# Swaps in an antibody Fv against the TRIM37 MATH domain

The target is the MATH domain of the human E3 ubiquitin-protein ligase TRIM37.

Target sequence: YDSATFVLENFSTLRQRADPVYSPPLQVSGLCWRLKVYPDGNGVVRGYYLSVFLELSAGLPETSKYEYRVEMVHQSCNDPTKNIIREFASDFEVGECWGYNRFFRLDLLANEGYLNPQNDTVILRFQV

Starting Fv, numbered sequentially along each chain: VH: QVQLQQSGPRLVRPSQTLSLTCAISGDSVSSRTVDWSWIRQSPSRGLEWLGRTFYSSGWRNDYAVSVKSRITVNPDTSRNQFTLQLNSVTPEDTALYYCARERVRTIAFDIWGQGTLVTVSS VL: QSALTQPASVSGSPGQSITISCTGTSSDVKYSLSLSWYQQHPDKAPKVLLYEVSKRPSGVSSRFSGSKSGNTASLTISGLQAEDQADYHCSSDTVDIYTVFGGGTKLTVL

Folding the sequences together gives this model.
Amino acid sequence: YDSATFVLENFSTLRQRADPVYSPPLQVSGLCWRLKVYPDGNGVVRGYYLSVFLELSAGLPETSKYEYRVEMVHQSCNDPTKNIIREFASDFEVGECWGYNRFFRLDLLANEGYLNPQNDTVILRFQV
Amino acid sequence: QVQLQQSGPRLVRPSQTLSLTCAISGDSVSSRTVDWSWIRQSPSRGLEWLGRTFYSSGWRNDYAVSVKSRITVNPDTSRNQFTLQLNSVTPEDTALYYCARERVRTIAFDIWGQGTLVTVSS
Amino acid sequence: QSALTQPASVSGSPGQSITISCTGTSSDVKYSLSLSWYQQHPDKAPKVLLYEVSKRPSGVSSRFSGSKSGNTASLTISGLQAEDQADYHCSSDTVDIYTVFGGGTKLTVL
Repeated sequence: YDSATFVLENFSTLRQRADPVYSPPLQVSGLCWRLKVYPDGNGVVRGYYLSVFLELSAGLPETSKYEYRVEMVHQSCNDPTKNIIREFASDFEVGECWGYNRFFRLDLLANEGYLNPQNDTVILRFQV
Repeated sequence: QVQLQQSGPRLVRPSQTLSLTCAISGDSVSSRTVDWSWIRQSPSRGLEWLGRTFYSSGWRNDYAVSVKSRITVNPDTSRNQFTLQLNSVTPEDTALYYCARERVRTIAFDIWGQGTLVTVSS
Repeated sequence: QSALTQPASVSGSPGQSITISCTGTSSDVKYSLSLSWYQQHPDKAPKVLLYEVSKRPSGVSSRFSGSKSGNTASLTISGLQAEDQADYHCSSDTVDIYTVFGGGTKLTVL
């Protein structure tokens, strides 16, 4: 698996804009992957949930199925096993997004240790 | 052990309001890690999610489009319960009604009430 | 809401494997990651068997497995037993709809 980290700086500001944000691309075997994130939620979950999607943005897919993982980092120094982990397998075509509209409840991010209040940052990782 | 206990009338006349209560033991209606839903089941429509209440910077509700104009789901923190009110019922609202807990982390209904069969007829 | 289509009934003999399908739109199945399966015995409330397509809660037999391909999710029951005779429901969390259920499948064990 190849992986990338997406650091969402100024998270409170990103929530105010309502637009999705994209990770830097991850290039694997001629395919280009990125996260598409709605910091304030997508559609019907706006204001309630962080929405996170994996997008195949370019390339010619040769395999019918991919296994991948999206992870939100628990920023406590003592328990990395508390990360939120979503694992799944599915086919992709170019331009397709797969993910969670209800990835995690927005008002729990700080209290549960996923939003760092000192630097206003949420950290996501993905593997393809 | 978390349990959901349902109560309410089993016969409702057309045009009246269907009211059901779901009492919670072993958990709190105000828990931020779960949502509280009503789901009904009929032979013709199968399982049908109706709506939920949850606490997220205040109390919030989500309702299915098909019933949004007639439904209210309310928490009651003092009694640790939540209620369903469905206005202006017709015989098509005859169904087995369940309350259920939905985990925010897994997005699955892991605890269900025992069910209440409500008949809407004259 | 009939967003998810399941066969009305399936049957199998003890020891066989059977598969129950759940078909919907791309947004409800192919691209959604919040897909669950419920088992319901007569006169009982549904019980969650699988969540997130293929994950089993504690206490659910490894005979139950889930998969997804395109617009179809599948529940597979291996080593079929008499107590598996029940109704089976799929559900999904969709982008534009909060929660939808399939129509349900009655499994008969012969």

Every structure here is computed, and each swap's effect is inferred from those predictions rather than measured.

## The CDR3 loops and CDR-L1

How does heavy-chain p.Ile107Gln with light-chain p.Tyr98Met compare with the reference, the best design so far, which is initially the starting Fv? Its predicted affinity falls short. Heavy-chain Gln107 still lies against target Arg102 and adds a hydrogen bond to its backbone, while light-chain Met98 keeps the contact with target Val44. However, the pose shifts and heavy-chain Arg60 leaves target Tyr48. An added hydrogen bond need not improve the interface as a whole.

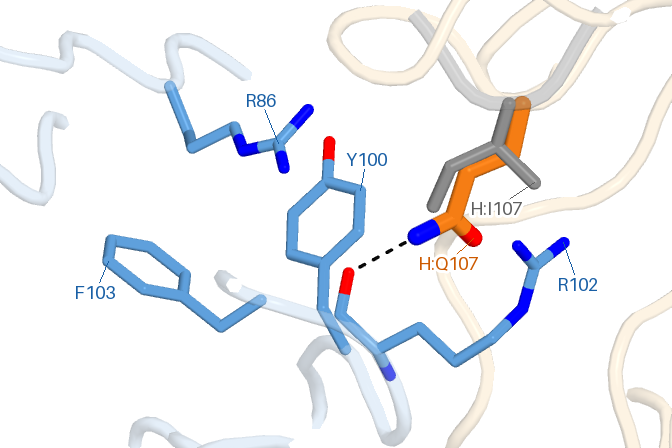
Heavy-chain p.Ile107Gln, with the old side chain gray, the new one orange, and target Arg86, Tyr100, Arg102 and Phe103 blue. Here and below, any dashes link polar atoms that lie close in one sampled model; the description keeps to bonds found in a majority of the models.

Would heavy-chain p.Ile107Asp with light-chain p.Asp93Trp bind less well than the reference? Yes, far less well in the prediction, which finds no reliable pose. Both original residues rest against target Arg102, and light-chain Asp93 forms a salt bridge with it. Replacing that acid with a bulky ring may disrupt the arginine's surroundings, and the new heavy-chain acid apparently does not compensate.

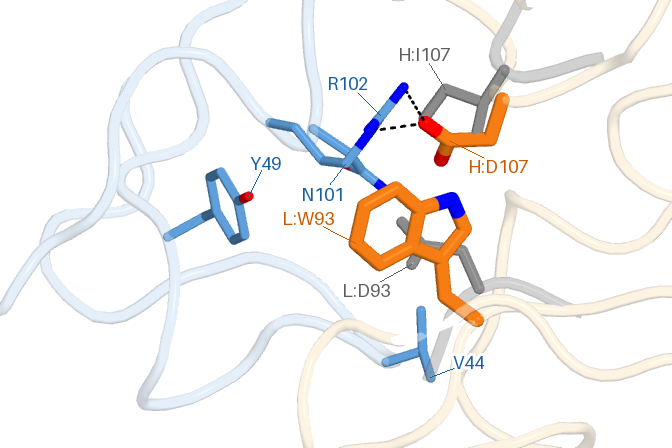
Light-chain p.Asp93Trp and heavy-chain p.Ile107Asp near target Val44, Tyr49, Asn101 and Arg102, with the old binder laid onto the new pose.

Do light-chain p.Tyr31Arg and p.Leu33Pro improve binding? No, predicted binding is on a par, and the reference stays. Light-chain Arg31 gives up the tyrosine's contacts with target Glu96, but stays against target Trp98 and hydrogen-bonds to the backbone of target Cys97. The proline covers target Phe88, Gly99 and Tyr100 as the leucine does, suggesting that this aromatic patch accepts either nonpolar residue.

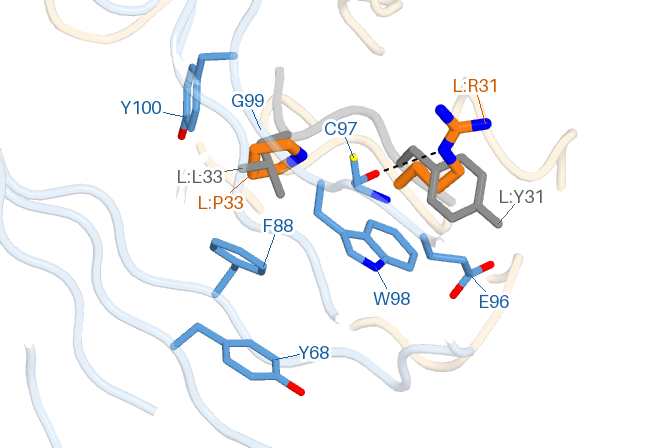
Light-chain p.Leu33Pro and p.Tyr31Arg beside target Phe88 and the stretch from Glu96 to Tyr100.

Does heavy-chain p.Val104Asn with light-chain p.Thr99Tyr hurt binding? Probably, according to the prediction, so neither is kept. The valine sits against target Arg105, whereas the polar asparagine only grazes it. Light-chain Tyr99 turns a marginal contact with target Arg102 into packing and a hydrogen bond, but the pose shifts, and the lost packing may outweigh that gain.

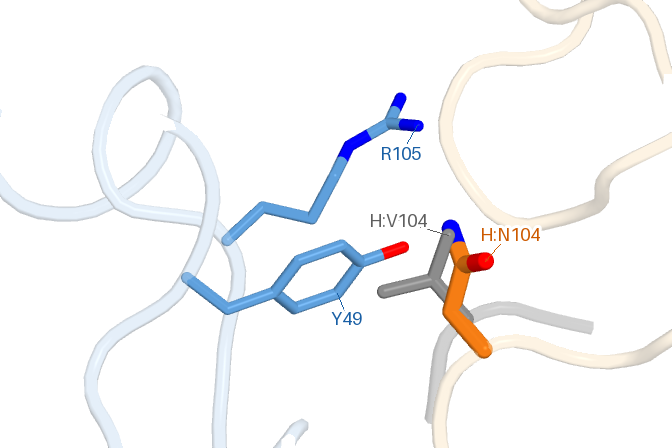
Heavy-chain p.Val104Asn beside target Tyr49 and Arg105.

## CDR-H2 and the light-chain loops

How does the affinity of heavy-chain p.Phe54Ile with light-chain p.Tyr98Met compare? It is predicted to fall far short of the reference, with no dependable pose. In the reference, heavy-chain Phe54 lies against target Arg105 and light-chain Tyr98 against target Val44. The methionine is compatible with a pose in the first round, so suspicion falls on losing the phenylalanine, whose flat ring suits an arginine.

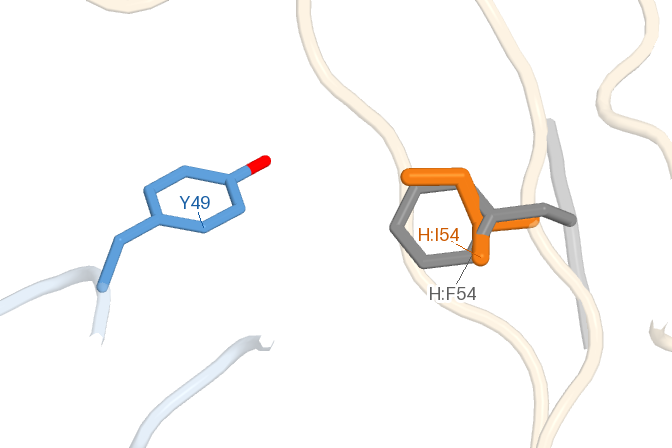
Heavy-chain p.Phe54Ile near target Tyr49, with the old binder laid onto the new pose.

Would light-chain p.Ser32Thr bind less well? No, it is expected to bind about as well, and it is not retained. Either small hydroxyl side chain only brushes target Gly99. Neighbouring light-chain Leu33 gains a backbone hydrogen bond with that glycine, without evident benefit.

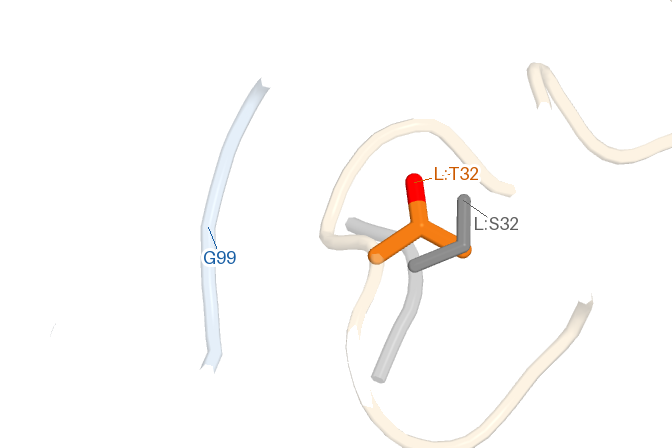
Light-chain p.Ser32Thr beside target Gly99.

## CDR-H3 and CDR-L1 along the target's strands

Do heavy-chain p.Val104Ile and p.Arg105Phe, with light-chain p.Leu33Pro, improve binding? Yes, modelled binding improves, and this becomes the reference. Heavy-chain Ile104 keeps the contact with target Arg105. Heavy-chain Phe105, like the arginine it replaces, rests on target Ile84 and makes a backbone hydrogen bond to target Arg86. The proline trades target Phe88 for Trp98 while keeping Gly99 and Tyr100. A more hydrophobic CDR-H3 may fit better, but no swap is tested alone.

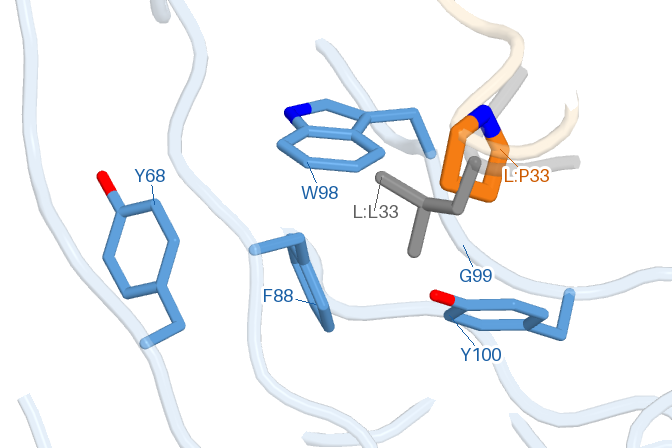
Light-chain p.Leu33Pro among target Tyr68, Phe88, Trp98, Gly99 and Tyr100.

Does heavy-chain p.Ile107Gly, with light-chain p.Lys30Gly and p.Pro33Leu, hurt binding? Yes, it hurts predicted binding and is dropped. Heavy-chain Gly107 scarcely reaches target Arg102, and light-chain Gly30 loses the salt bridge to target Glu96 and the backbone hydrogen bond to target Ser90. Light-chain Tyr31 also changes partners. The restored leucine regains target Phe88, but this apparently cannot offset the removed side chains.

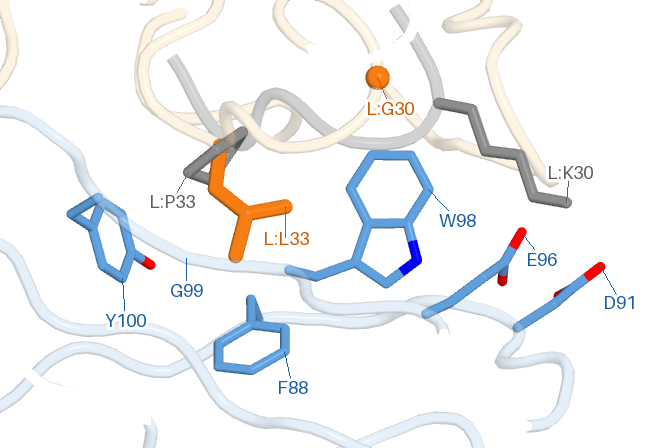
Light-chain p.Pro33Leu and p.Lys30Gly near target Phe88, Glu96, Trp98, Gly99 and Tyr100.

How does heavy-chain p.Phe105Tyr with light-chain p.Lys30Arg compare in affinity? The prediction closely matches the reference, which stays. The tyrosine keeps the phenylalanine's contacts and adds target Phe104. The arginine keeps the lysine's, adding a salt bridge to target Asp91 and packing against target Trp98. The contacts do not explain why these additions bring no gain.

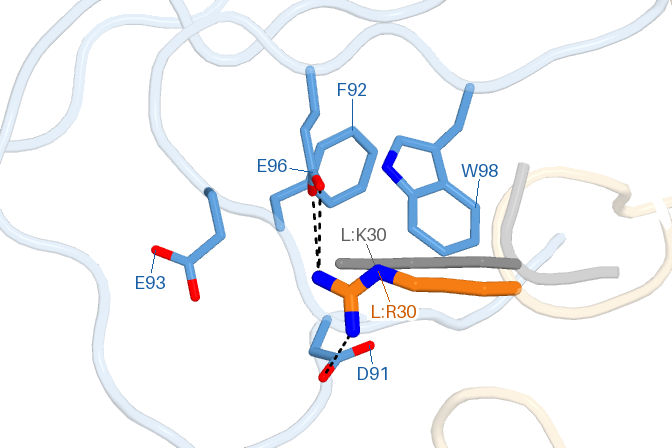
Light-chain p.Lys30Arg near target Asp91, Glu93, Glu96 and Trp98.

## Around target Arg105

Would heavy-chain p.Thr33Tyr and p.Ile104Gln, with light-chain p.Tyr31Ile, bind less well? No, about as well by computation, and none is kept. Heavy-chain Tyr33 replaces a faint contact with target Leu108 by a hydrogen bond to target Glu112. Heavy-chain Gln104 packs against and hydrogen-bonds to target Tyr49 and Arg105, so a polar residue seems acceptable there if it is long enough. Light-chain Ile31 holds target Trp98 but loses Glu96, and gains and losses may cancel.

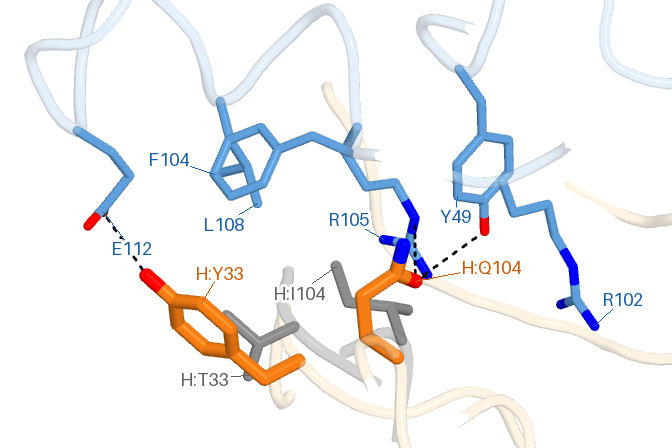
Heavy-chain p.Ile104Gln and p.Thr33Tyr near target Tyr49, Arg105, Leu108 and Glu112.

Does heavy-chain p.Phe54Tyr with light-chain p.Tyr98Pro improve binding? No, predicted binding declines sharply, and the Fv cannot be placed with confidence. In the reference, heavy-chain Phe54 meets target Tyr48 and Arg105, while light-chain Tyr98 touches target Val44 and hydrogen-bonds to its backbone. The added hydroxyl may not fit, or proline may distort CDR-L3; this round cannot separate the two.

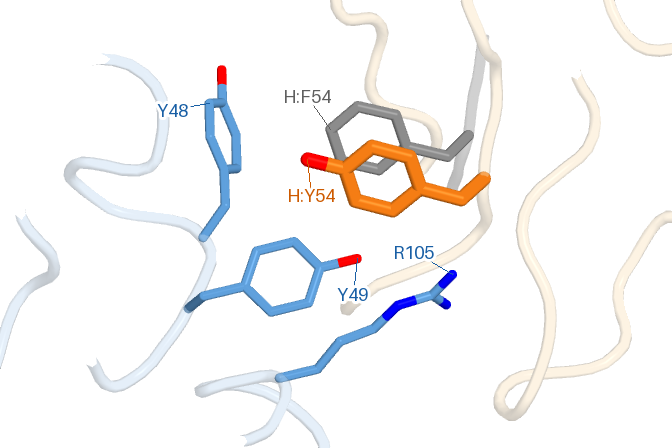
Heavy-chain p.Phe54Tyr beside target Tyr48, Tyr49 and Arg105.

## The middle of CDR-H3 and the surrounding loops

Does heavy-chain p.Thr106Glu with light-chain p.Lys30Arg hurt binding? No, it is predicted to help, and both swaps enter the reference. Heavy-chain position 106 has no lasting target contact before or after. Light-chain Arg30 keeps the salt bridge with target Glu96 but loses the backbone hydrogen bond to target Ser90. These contacts leave the gain unexplained, although the new acid might favor the target's arginines from a distance.

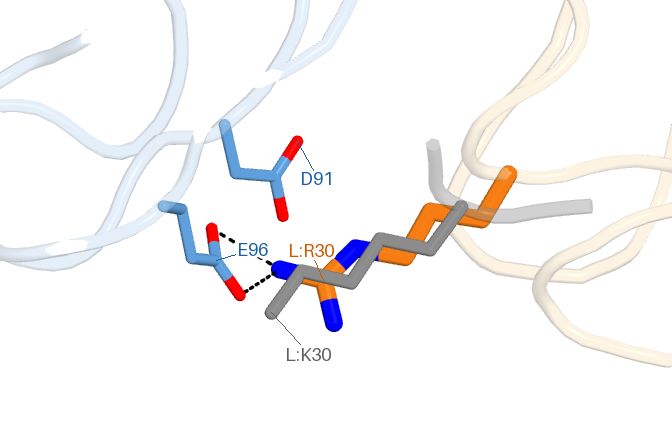
Light-chain p.Lys30Arg beside target Asp91 and Glu96.

Where does heavy-chain p.Phe105Tyr with light-chain p.Tyr98Phe stand against this reference? Its computed affinity is a close match, and neither swap is adopted. Heavy-chain Tyr105 keeps the backbone hydrogen bond to target Arg86 while trading target Ile84 for Phe104. Light-chain Phe98 rests on target Val44, which this reference's tyrosine does not steadily reach. Either ring seems tolerable at both positions.

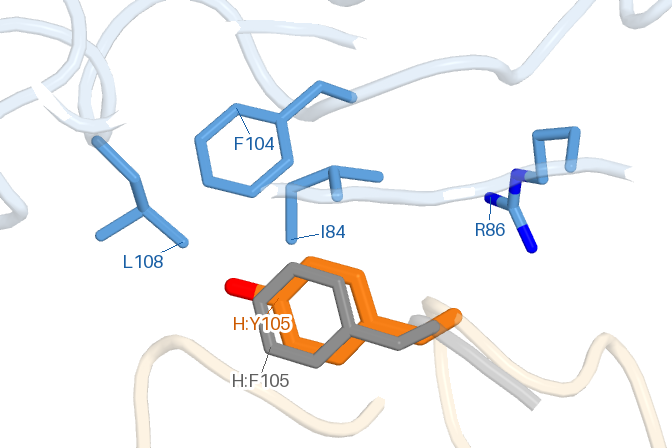
Heavy-chain p.Phe105Tyr among target Ile84, Arg86, Phe104 and Leu108.

Would heavy-chain p.Arg32Asp, p.Asp35Asn and p.Phe54Asp together bind less well? Yes, the prediction is far worse and offers no trustworthy pose. In the reference, heavy-chain Arg32 leans on target Leu108, heavy-chain Asp35 forms salt bridges with target Arg102 and Arg105, and heavy-chain Phe54 covers that same Arg105. Removing charge pairing and packing together plausibly undoes this patch, though each swap's share is unknown.

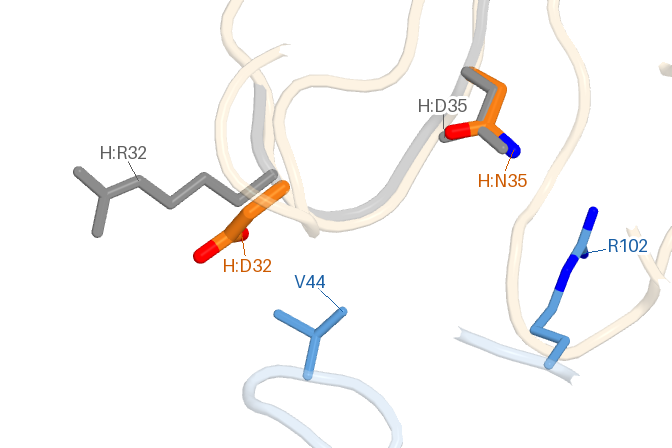
Heavy-chain p.Arg32Asp and p.Asp35Asn with target Val44 and Arg102, the old binder laid onto the new pose.

Does heavy-chain p.Phe105Tyr with light-chain p.Ser32Asn improve binding? Yes, predicted binding improves, and both are carried forward. The tyrosine again trades target Ile84 for Phe104, while the asparagine skims target Gly99, where the serine has no steady contact. Elsewhere, light-chain Arg30 pairs with target Asp91, and backbone hydrogen bonds join heavy-chain Tyr55 to target Arg105 and light-chain Val95 to target Val44. Earlier pairings with this tyrosine bring no gain, so the asparagine or the combination may help indirectly.

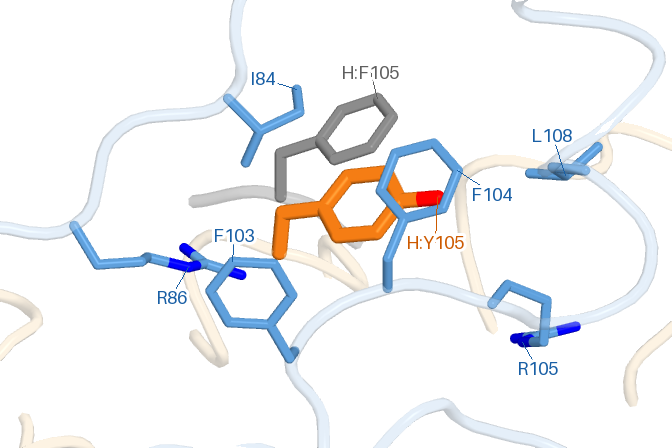
Heavy-chain p.Phe105Tyr near target Ile84, Arg86, Phe104 and Arg105.

## The light-chain side of the interface

Does light-chain p.Ile97Gln hurt binding? No, it helps in the prediction and joins the reference. As the only swap it earns the credit, yet both side chains merely graze target Val44, so the contacts give no reason. A polar residue may simply suit a position with so little to pack against.

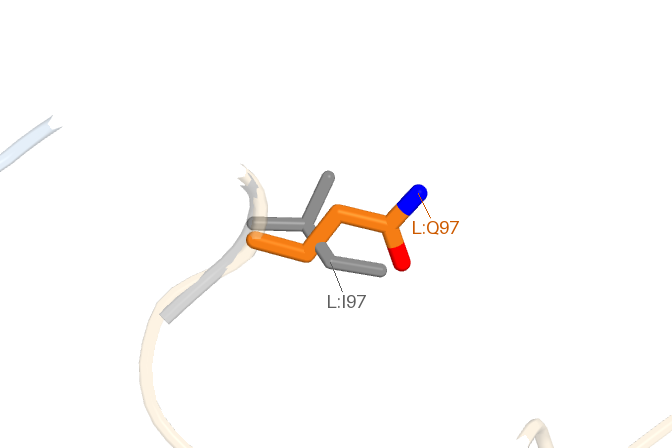
Light-chain p.Ile97Gln, with no target residue close enough to be drawn.

How do light-chain p.Tyr31Arg and p.Asp96Trp together compare in affinity? They closely match the reference in the model and are not kept. Light-chain Arg31 stays against target Trp98 but loses the tyrosine's packing with target Glu96 and its backbone hydrogen bond with target Gly99. The tryptophan settles against target Gly43, whereas the aspartate only brushes target Val44.

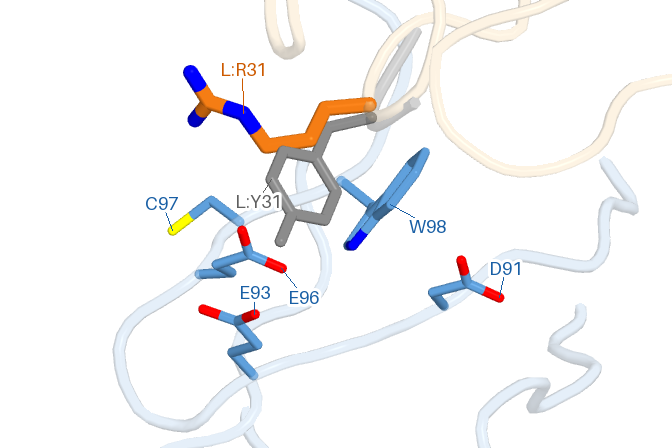
Light-chain p.Tyr31Arg near target Asp91, Glu93, Glu96, Cys97 and Trp98.

Would light-chain p.Glu52Leu bind less well? No, it is expected to bind about as well, and the reference stands. The glutamate forms a salt bridge with target Arg86 and both packs against and hydrogen-bonds to target Tyr100; leucine hardly reaches either. Those polar contacts may do little more than repay the cost of shedding water.

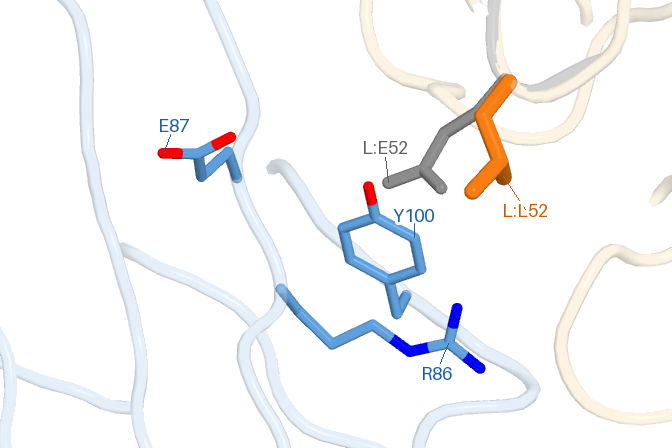
Light-chain p.Glu52Leu beside target Arg86, Glu87 and Tyr100.

## The whole interface

The best design overall carries heavy-chain p.Val104Ile, p.Arg105Tyr and p.Thr106Glu, with light-chain p.Lys30Arg, p.Ser32Asn, p.Leu33Pro and p.Ile97Gln. It is predicted to bind far better than the start, with a confidently modelled interface.

Its sequence: VH: QVQLQQSGPRLVRPSQTLSLTCAISGDSVSSRTVDWSWIRQSPSRGLEWLGRTFYSSGWRNDYAVSVKSRITVNPDTSRNQFTLQLNSVTPEDTALYYCARERIYEIAFDIWGQGTLVTVSS VL: QSALTQPASVSGSPGQSITISCTGTSSDVRYNPSLSWYQQHPDKAPKVLLYEVSKRPSGVSSRFSGSKSGNTASLTISGLQAEDQADYHCSSDTVDQYTVFGGGTKLTVL

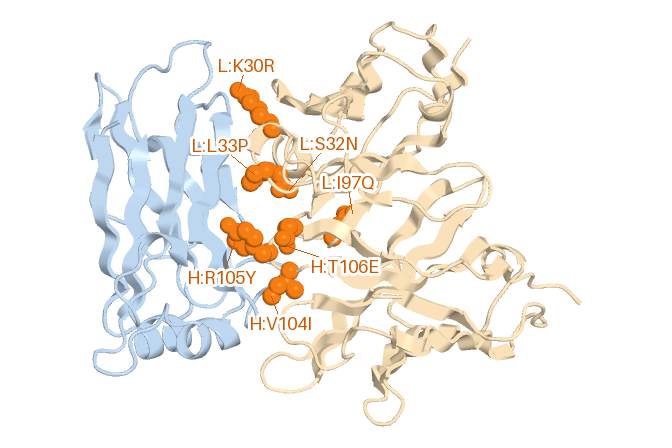
The final complex, with the target pale blue, the binder pale orange and side chains that differ from the start shown as orange spheres.

The predictions favor a binder that surrounds target Arg102 and Arg105 with acids and nonpolar surfaces. Heavy-chain Asp35 and Glu102 and light-chain Asp93 supply the charge, while heavy-chain Phe54, Ile104 and Ile107 supply the packing. They also favor an aromatic residue at heavy-chain 105, beside target Ile84 and Arg86.

On the light chain, the favored pattern is a positive residue at 30 facing target Asp91, Glu93 and Glu96, a side chain at 31 that can rest on target Trp98, and a nonpolar one at 33 over target Gly99 and Tyr100. Light-chain positions 31 and 52 appear tolerant. Polar residues with little direct contact also feature in the gains: light-chain Gln97 on its own, and light-chain Asn32 and heavy-chain Glu106 alongside other swaps.

The predictions argue against replacing heavy-chain Phe54, removing the acids at heavy-chain 35 or light-chain 93, making heavy-chain 107 tiny or polar, or putting glycine at light-chain 30 or methionine or proline at light-chain 98. Each of these warnings comes from combined swaps, so the blame on any single position remains an inference.